The target is an Asp23/Gls24 family envelope stress response protein from Actinomycetota.

Target sequence: MLDAGSYKLKSGVLELIAGIALSCVDGVSGTGIRGDHPEDAKRRKHITKGIKAELNEGTVLVNLDVNMDYGRDFREVGRNVQREAKDAIEVMTDWPVEAVNVNVVGVNAL

Starting antibody Fv, numbered sequentially along each chain: VH: EVQLQQSGTVLARPGASVKMSCEASGYNFNLYAMHWLKKRPGQGLEWIGTIVAFANSASYNQRFKGKAKLTAVTSTSTAYMELSSLTNEDSAVYYCTRGVRDPETNSIEAYWGQGTTLTVSS VL: DIQMTQTTSSLSASLGDRVTISCRASQDIKNELTWYQQKPDGTVKLLIYYASNLKSGVPSRFSGSGSGTDYSLTISNLEQEDVANYFCQQFYTVLWTFGGGTKLEIK

Structure prediction before any mutation:
């Protein structure tokens, strides 16, 4: 049986990919994402705030703590978040994503 | 018109190192993973590892950790694999292949280089 | 590791025949399986993805089937250009594994 740790990328790469994808989802606000420049080391911590990704028995599990805009359909925004994060990781790594768990941790008024 | 052009045949001695290349064209190199595979005669393909180009960050099959080092140079759209401490068991054809998942078409794509033959002999 | 097994290493058939090549996974791979064709000149072409979906541009005489642990590639109405090595690959986990291949020859 393979140890999940033997296939890890550099720390934070999966979280960075997910964070960039999340920044493109309409209805998401108040996250650790402050920009759209993933190579900016100064901003990397902000981009991945509230994002954890791990390799679990050969597939990726992602946990996202997001803030959403008041008045939005949180189920629809959540599904869009799931789709965008999954797609970005799978395209950029070809690693299968088993699940993207979205936790709404705040709601921001406009 | 996706093309992966691999470097030429390598003859090497045991204990040496070799670095081979895979130059990509026809797509945005930063947006897709690049995989490296090993093919020995009479054996199935083995996955060596994957390089995530934009991050220059690789993951490896444990069997190749310490043997292979994967890097990417985004300015030239070129992926590299270095094999170290060569033995006869490293004699093989090595392929690069671009990622298989493509969400835009909701289909799987596979693009392969032509292969680089490595022969390790005394 | 998920072991991918193609028990038939070579297969000889006649033009116009229908052949089936099998691939078995050591565990359920949820249809996350591709079939490839490698021609004698070394070029590799994807034929079938997600076990049964025909890749655009691949002749309809190729088809894939199966689920769980048992998968098949079927080639109908064999043509001379079908002389190749055919192998499966699972992408269900990050550790990709491949079948050993089945070489098809025309007699």
């Amino acid at each position: 049986m393979l140890d999940a740790g033997s296939y890890k990328l550099k720390s934070g790469v999966l979280e960075l990919i997910a964070g960039i994808a999340l920044s493109c989802v309409d209805g998401v606000s108040g996250t650790g994402i402050r920009g759209d420049h993933p190579e900016d080391a100064k901003r990397r911590k902000h981009i991945t705030k509230g994002i954890k990704a791990e390799l679990n028995e050969g597939t990726v599990l992602v946990n996202l703590d997001v803030n959403m805009d008041y008045g939005r359909d949180f189920r629809e925004v959540g599904r869009n978040v799931q789709r965008e994060a999954k797609d970005a990781i799978e395209v950029m790594t070809d690693w299968p994503v088993e699940a993207v768990n979205v936790n709404v941790v705040g709601v921001n008024a406009l | 018109e996706v093309q992966l052009q691999q470097s030429g045949t390598v003859l090497a001695r045991p204990g040496a190192s070799v670095k081979m290349s895979c130059e990509a064209s026809g797509y945005n190199f930063n947006l897709y993973a690049m995989h490296w595979l090993k093919k020995r005669p009479g054996q199935g393909l083995e996955w060596i590892g994957t390089i995530v180009a934009f991050a220059n960050s690789a993951s490896y099959n444990q069997r190749f950790k310490g043997k292979a080092k994967l890097t990417a140079v985004t300015s030239t759209s070129t992926a590299y694999m270095e094999l170290s401490s060569l033995t006869n068991e490293d004699s093989a054809v090595y392929y690069c292949t671009r990622g298989v998942r493509d969400p835009e078409t909701n289909s799987i794509e596979a693009y392969w280089g032509q292969g680089t033959t490595l022969t390790v002999s005394s | 590791d998920i072991q991918m097994t193609q028990t038939t290493s070579s297969l000889s058939a006649s033009l116009g025949d229908r052949v089936t090549i099998s691939c078995r996974a050591s565990q359920d791979i949820k249809n996350e399986l591709t079939w490839y064709q490698q021609k004698p000149d070394g070029t590799v072409k994807l034929l079938i993805y997600y076990a049964s979906n025909l890749k655009s541009g691949v002749p309809s005489r190729f088809s894939g089937s199966g689920s769980g642990t048992d998968y098949s590639l079927t080639i109908s109405n064999l043509e001379q250009e079908d002389v190749a090595n055919y192998f499966c690959q699972q992408f269900y986990t990050v550790l990709w594994t491949f079948g050993g291949g089945t070489k098809l020859e025309i007699k």

All structures and binding effects here are computed rather than measured, and may be mistaken.

## Mutant 1

Heavy-chain Ala33 in CDR-H1 rests against target Thr93, while Ala58 in CDR-H2 grazes target Lys8 and Leu9. In the model, does Ala33Val/Ala58Lys tighten or loosen the complex?

Prediction: It loosens it greatly, leaving no reliable binding pose. Either larger side chain could crowd the target. The starting design remains the parent, the design on which mutants are built.

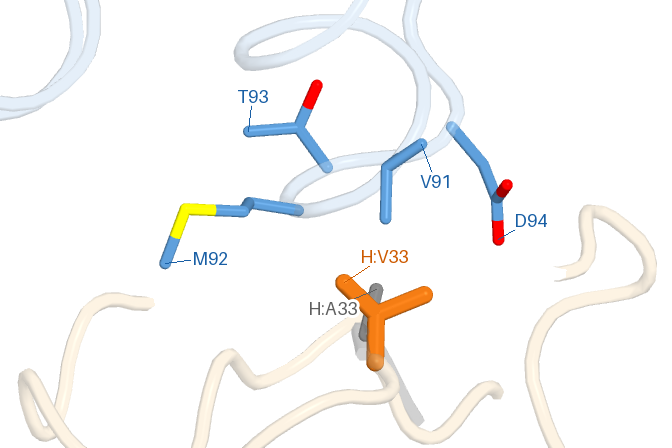
Heavy-chain Ala33Val, overlaid on the parent's pose near target Val91, Met92, Thr93 and Asp94, with the old side chain gray, the new orange and target residues blue. The close-ups each come from a single predicted structure, whose polar contacts are dashed; the text goes by what most predictions agree on, which may be fewer bonds.

## Mutant 2

Light-chain Tyr92 in CDR-L3 only brushes target Pro96. Does Tyr92Lys weaken or strengthen the binder's grip?

Prediction: Neither, and the parent stays. Lysine skims target Gly58, Thr59 and Pro96, and a few hydrogen bonds shift elsewhere. This position seems too peripheral to need a ring.

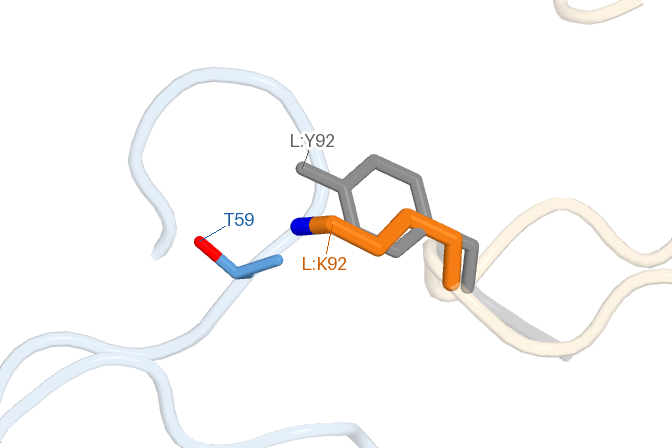
Light-chain Tyr92Lys beside target Thr59.

## Mutant 3

Heavy-chain Arg101 in CDR-H3 lies against target Glu90 and hydrogen-bonds through its backbone to target Asp94. Light-chain Leu95 in CDR-L3 meets target Leu2 and Tyr7. Would Arg101Tyr/Leu95Trp bind less well than the parent?

Prediction: Yes, far less well, with no dependable pose. Losing a positive charge near acidic residues could be responsible, as could the bulk of tryptophan.

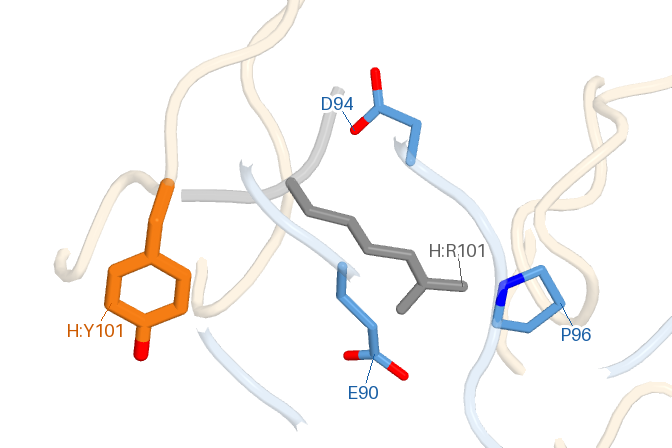
Heavy-chain Arg101Tyr, overlaid on the parent's pose near target Glu90, Asp94 and Pro96.

## Mutant 4

Does changing only light-chain Leu95, the neighbor of target Leu2 and Tyr7, to give Leu95Ile improve or spoil binding?

Prediction: It seems to do neither and is not kept. Isoleucine holds target Tyr7 but loses Leu2, and light-chain Val94 slips off Tyr7. A similarly sized hydrophobic residue apparently suffices.

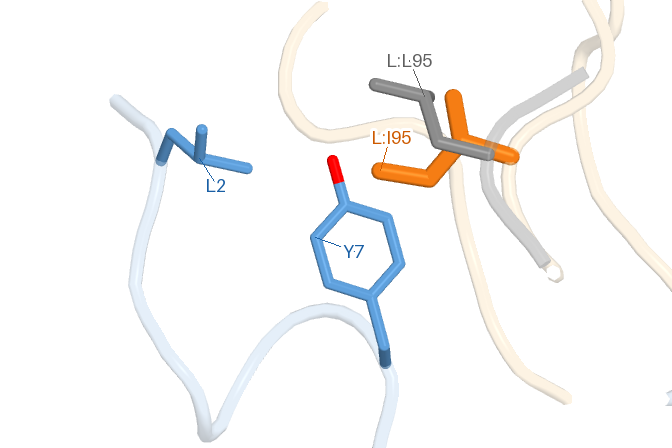
Light-chain Leu95Ile with target Leu2 and Tyr7.

## Mutant 5

Heavy-chain Gly99 in CDR-H3 makes only glancing contact with target Asp94. What is the net effect of Gly99Asn?

Prediction: A gain in binding, and this mutant becomes the parent. Asparagine sits against target Asp94, plausibly filling a gap with a polar group suited to an acidic neighbor.

Nearby heavy-chain contacts rearrange. Leu31 reaches target Met92, and Ala33 forms a backbone hydrogen bond with it, while Val52 leaves target Thr93. Arg101 trades target Glu90 for Val91 and loses its backbone bond to Asp94.

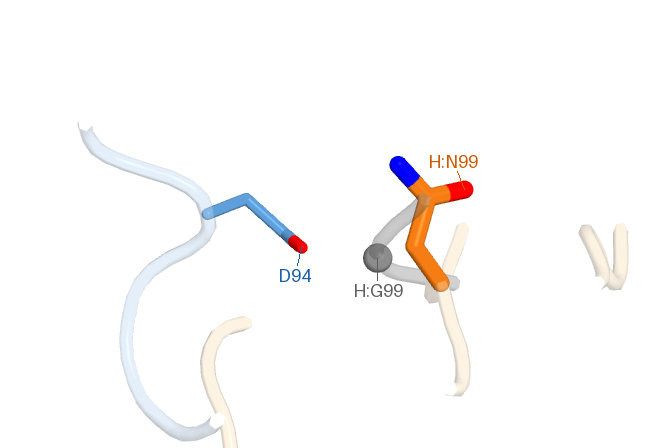
Heavy-chain Gly99Asn beside target Asp94.

## Mutant 6

Heavy-chain Ala33 now contacts target Thr93 and bonds backbone to backbone with target Met92. Does Ala33Ser tighten or loosen the modelled complex?

Prediction: Neither, so alanine stays. Serine keeps both contacts and adds a hydrogen bond to the backbone of target Met92, but heavy-chain Leu31 loses that residue. The extra bond may merely repay the cost of stripping water from a hydroxyl.

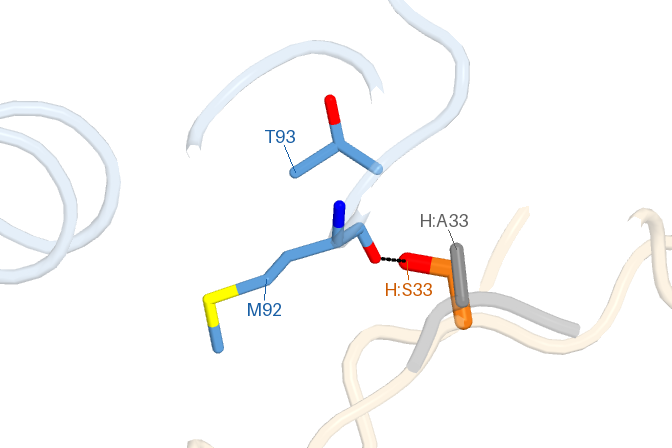
Heavy-chain Ala33Ser with target Met92 and Thr93.

## Mutant 7

Light-chain Lys30 in CDR-L1 has no lasting contact with the target. Does Lys30Arg weaken or strengthen the grip?

Prediction: It weakens it sharply, and the model finds no trustworthy pose. The contacts do not explain why so conservative a change fares this badly.

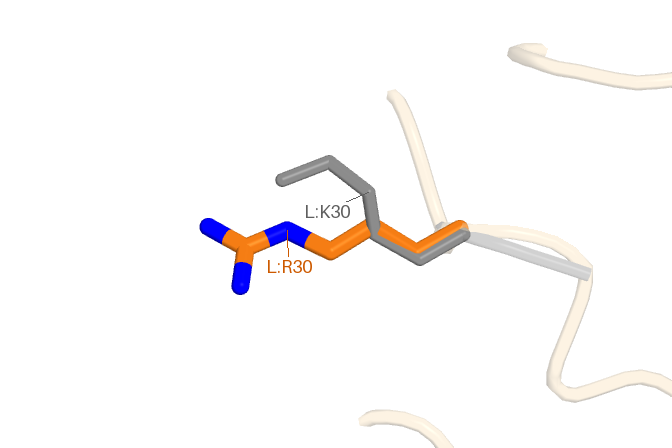
Light-chain Lys30Arg, overlaid on the parent's pose, with no target residue close enough to draw.

## Mutant 8

Heavy-chain Leu31 in CDR-H1 leans on target Met92. In this parent, heavy-chain Arg101 contacts target Val91 and forms a salt bridge with target Asp94. Would Leu31Phe/Arg101Tyr bind less well?

Prediction: Yes, much less well, and its placement is uncertain. Tyrosine cannot supply the salt bridge, a likely cost, though phenylalanine may contribute too.

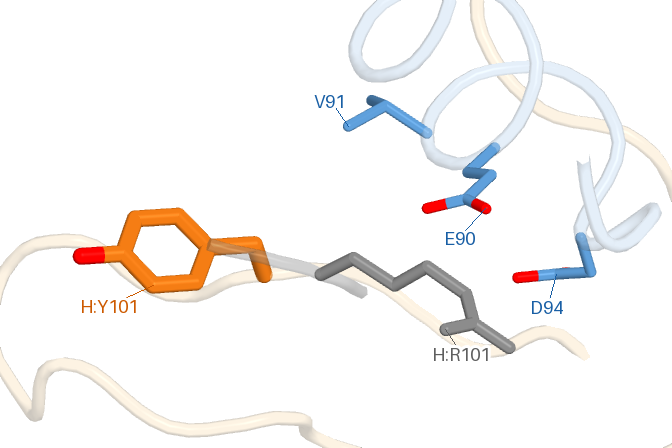
Heavy-chain Arg101Tyr, overlaid on the parent's pose near target Glu90, Val91 and Asp94.

## Mutant 9

Light-chain Val94 in CDR-L3 nestles against target Gly58 and Trp95, with a backbone hydrogen bond to Gly58. Does Val94Ile improve or spoil binding?

Prediction: Apparently neither, and the parent is unchanged. Isoleucine keeps those contacts and also reaches target Tyr7, Leu55 and Pro96. This hydrophobic patch seems to have room for another carbon, but the added contact brings no clear gain in predicted affinity.

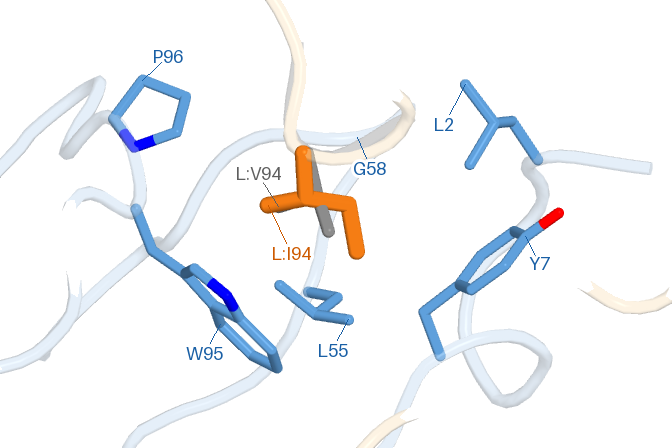
Light-chain Val94Ile among target Leu2, Tyr7, Leu55, Gly58, Trp95 and Pro96.

## Mutant 10

Heavy-chain Pro103 in CDR-H3 lies along the target helix at Asp87 and Val91, and light-chain Val94 adjoins target Gly58 and Trp95. What is the net effect of Pro103Ile/Val94Ser?

Prediction: A large loss in binding, with no convincing pose. Removing proline may relax the loop, and serine is probably a poor match for a hydrophobic patch. The two effects cannot be separated.

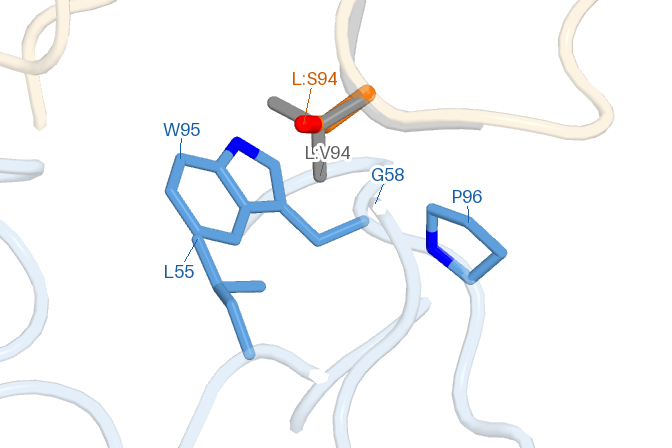
Light-chain Val94Ser, overlaid on the parent's pose near target Leu55, Gly58, Trp95 and Pro96.

## Mutant 11

Heavy-chain Arg101 touches target Val91 and pairs with the charge of target Asp94. Does Arg101Ala alone tighten or loosen the modelled complex?

Prediction: It loosens it greatly, and no clear pose emerges. This single mutation shows that the model depends on the arginine, probably for both its charge and its reach.

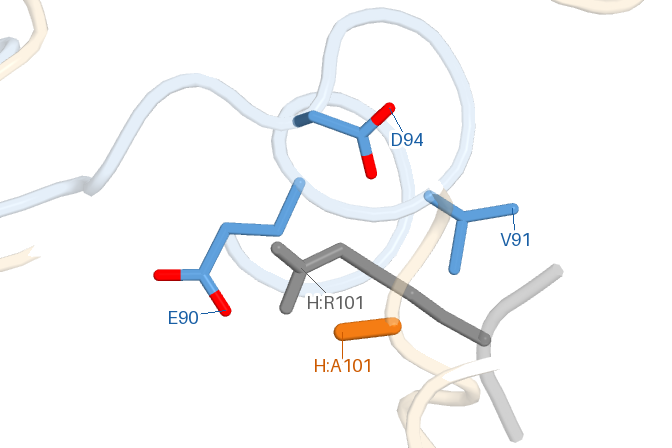
Heavy-chain Arg101Ala, overlaid on the parent's pose near target Glu90, Val91 and Asp94.

## Mutant 12

Heavy-chain Ser59 in CDR-H2 sits against target Leu9 and Trp95, while heavy-chain Arg101 engages target Val91 and Asp94. Does Ser59Asn/Arg101Gly weaken or strengthen the grip?

Prediction: It weakens it severely, leaving the pose unresolved. Removing arginine could account for this by itself, so little can be said about Ser59Asn.

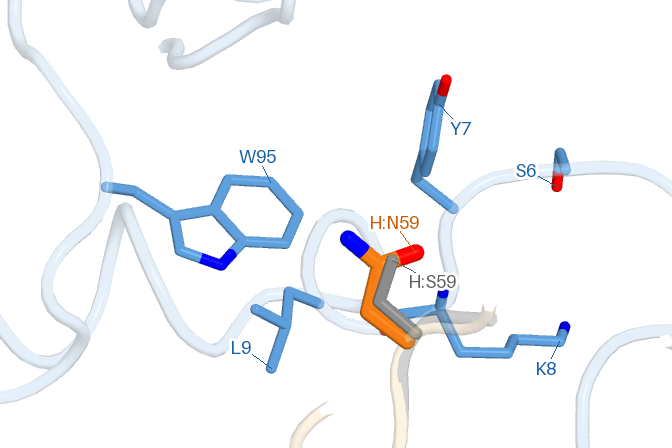
Heavy-chain Ser59Asn, overlaid on the parent's pose near target Ser6, Tyr7, Lys8, Leu9 and Trp95.

## Mutant 13

Light-chain Tyr92 skims target Thr59 and Pro96, and light-chain Val94 contacts target Gly58 and Trp95. Would Tyr92Lys/Val94Ile bind less well than the parent?

Prediction: No, it would bind better, and it becomes the parent. Lysine stays peripheral, while isoleucine keeps the backbone bond to target Gly58 and extends to target Leu2, Tyr7, Leu55 and Pro96. Heavy-chain Ser59 gains target Tyr7, and heavy-chain Arg101 lies less snugly against target Asp94 but keeps its salt bridge.

Neither mutation is predicted to help alone, although Tyr92Lys was tried on the starting design. Together they may let the loop settle better into the hydrophobic patch.

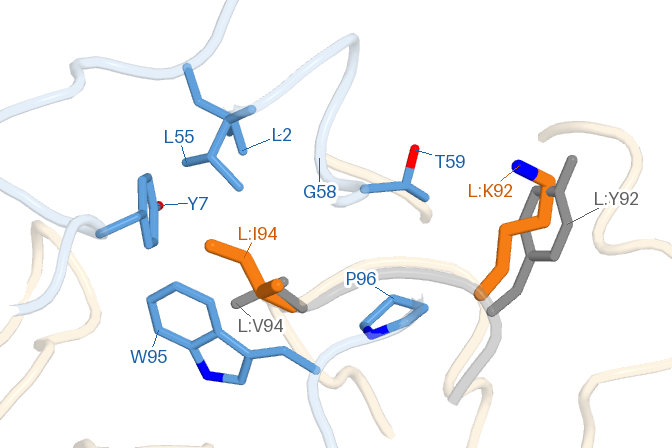
Light-chain Tyr92Lys/Val94Ile with target Leu2, Tyr7, Leu55, Gly58, Thr59, Trp95 and Pro96.

## Mutant 14

Heavy-chain Tyr32 in CDR-H1 covers target Val91, and light-chain Thr93 in CDR-L3 abuts target Gly58. Does Tyr32Asn/Thr93Ile improve or spoil binding?

Prediction: It spoils it badly. Isoleucine still meets target Gly58, but asparagine only grazes target Val91 and Met92. Heavy-chain Phe54 and Arg101 gain contact with target Leu16 and Asp94, respectively, which perhaps cannot make up for the missing ring.

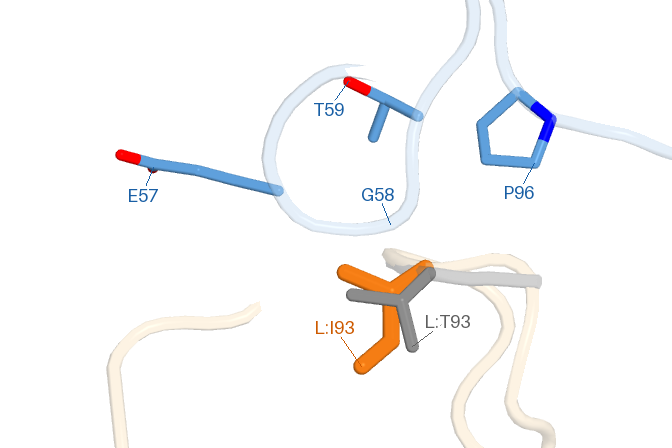
Light-chain Thr93Ile near target Glu57, Gly58, Thr59 and Pro96.

## Mutant 15

Heavy-chain Val52 in CDR-H2 presses against target Leu9. What is the net effect of Val52Asp?

Prediction: A large loss in binding, without a credible pose. Burying a negative charge against a hydrophobic surface is the likely penalty.

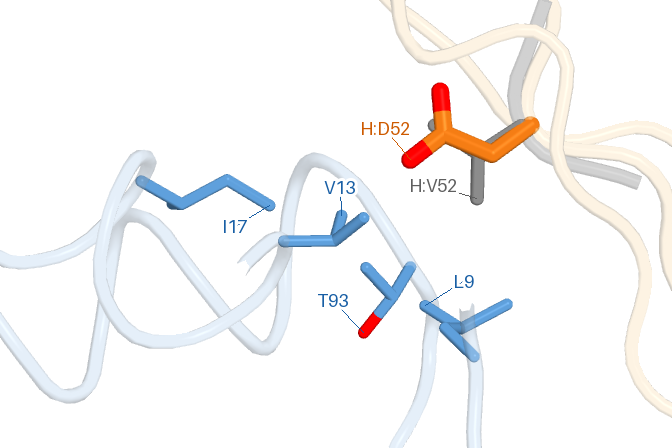
Heavy-chain Val52Asp, overlaid on the parent's pose near target Leu9, Val13, Ile17 and Thr93.

## Mutant 16

Light-chain Thr93 borders target Gly58. Does Thr93Ile on its own tighten or loosen the modelled complex?

Prediction: Neither, and threonine is retained. Isoleucine makes the same contact, so the hydroxyl appears dispensable. This points to heavy-chain Tyr32Asn as the main liability in mutant 14.

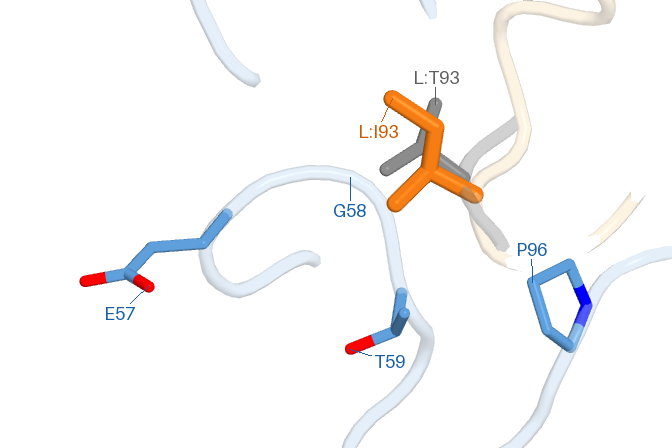
Light-chain Thr93Ile beside target Glu57, Gly58, Thr59 and Pro96.

## Mutant 17

Light-chain Trp96 in CDR-L3 is in marginal contact with target Asp94. Does Trp96His weaken or strengthen the grip?

Prediction: It weakens it greatly. Histidine still brushes target Asp94, but heavy-chain Asn99 loses that residue, Arg101 loses target Val91, and Ser59 loses a hydrogen bond to the backbone of target Tyr7. The large ring probably braces the neighboring heavy-chain loops.

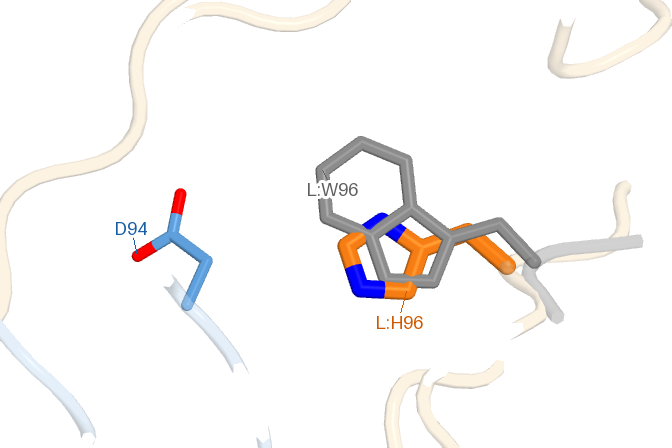
Light-chain Trp96His beside target Asp94.

## Mutant 18

Heavy-chain Ala33 bonds to the backbone of target Met92 and touches target Thr93, while heavy-chain Asn99 adjoins target Asp94. Would Ala33Leu/Asn99Gln bind less well than the parent?

Prediction: Yes, far less well, with no settled pose. Both side chains grow where space looks limited, and either could be responsible.

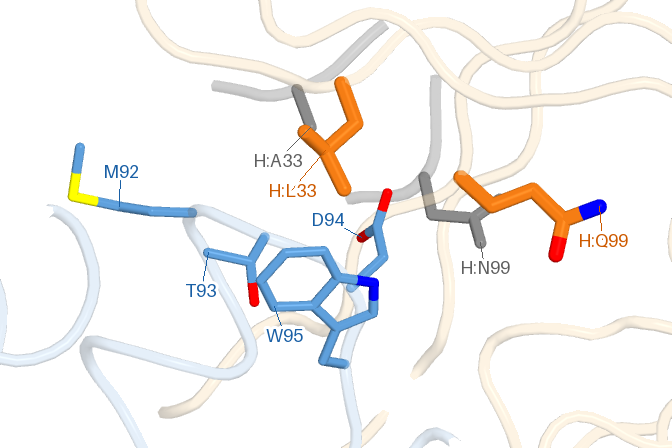
Heavy-chain Ala33Leu/Asn99Gln, overlaid on the parent's pose near target Met92, Thr93, Asp94 and Trp95.

## The resulting design

The best design is mutant 13, carrying heavy-chain Gly99Asn and light-chain Tyr92Lys/Val94Ile. It is predicted to bind far better than the starting design, with moderate confidence in the modelled interface.

Final sequence: VH: EVQLQQSGTVLARPGASVKMSCEASGYNFNLYAMHWLKKRPGQGLEWIGTIVAFANSASYNQRFKGKAKLTAVTSTSTAYMELSSLTNEDSAVYYCTRNVRDPETNSIEAYWGQGTTLTVSS VL: DIQMTQTTSSLSASLGDRVTISCRASQDIKNELTWYQQKPDGTVKLLIYYASNLKSGVPSRFSGSGSGTDYSLTISNLEQEDVANYFCQQFKTILWTFGGGTKLEIK

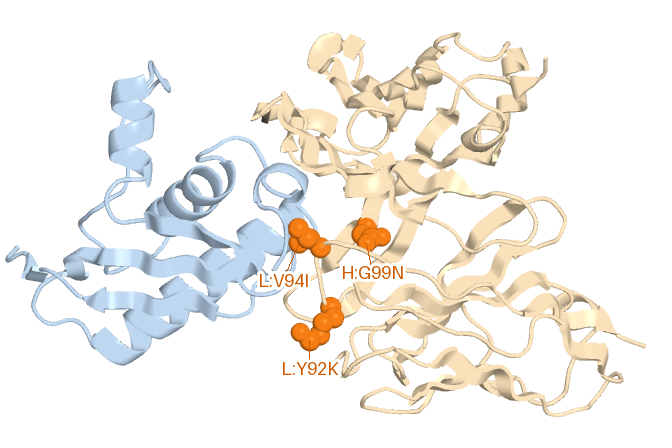
The whole final complex, with the target pale blue, the binder pale orange and side chains that differ from the start as orange spheres.

## What does this target want from a binder?

The predictions favor a close fit around the target's helix end, Val91 to Thr93, and the following Asp94. That acidic residue is met by heavy-chain Arg101 with a positive charge, His35 with a hydrogen bond and Asn99 with a compact polar group. Heavy-chain Tyr32 lays a ring over target Val91, and position 33 accepts a small alanine or serine.

They also favor hydrophobic partners for the target's nonpolar surfaces. Heavy-chain Val52 meets target Leu9, and Phe54, never varied, meets target Ile17 and Met92. Light-chain Ile94, favored together with Lys92, fills the patch around target Tyr7, Leu55 and Trp95. Light-chain position 95 takes leucine or isoleucine, and Trp96 appears to provide structural support.

The predictions argue against replacing heavy-chain Arg101, putting an acid at heavy-chain 52, or shrinking heavy-chain Tyr32 or light-chain Trp96. Light-chain Lys30Arg is also disfavored, for unclear reasons. Extra bulk at heavy-chain 33 and serine at light-chain 94 look risky, though both were tried only alongside other mutations.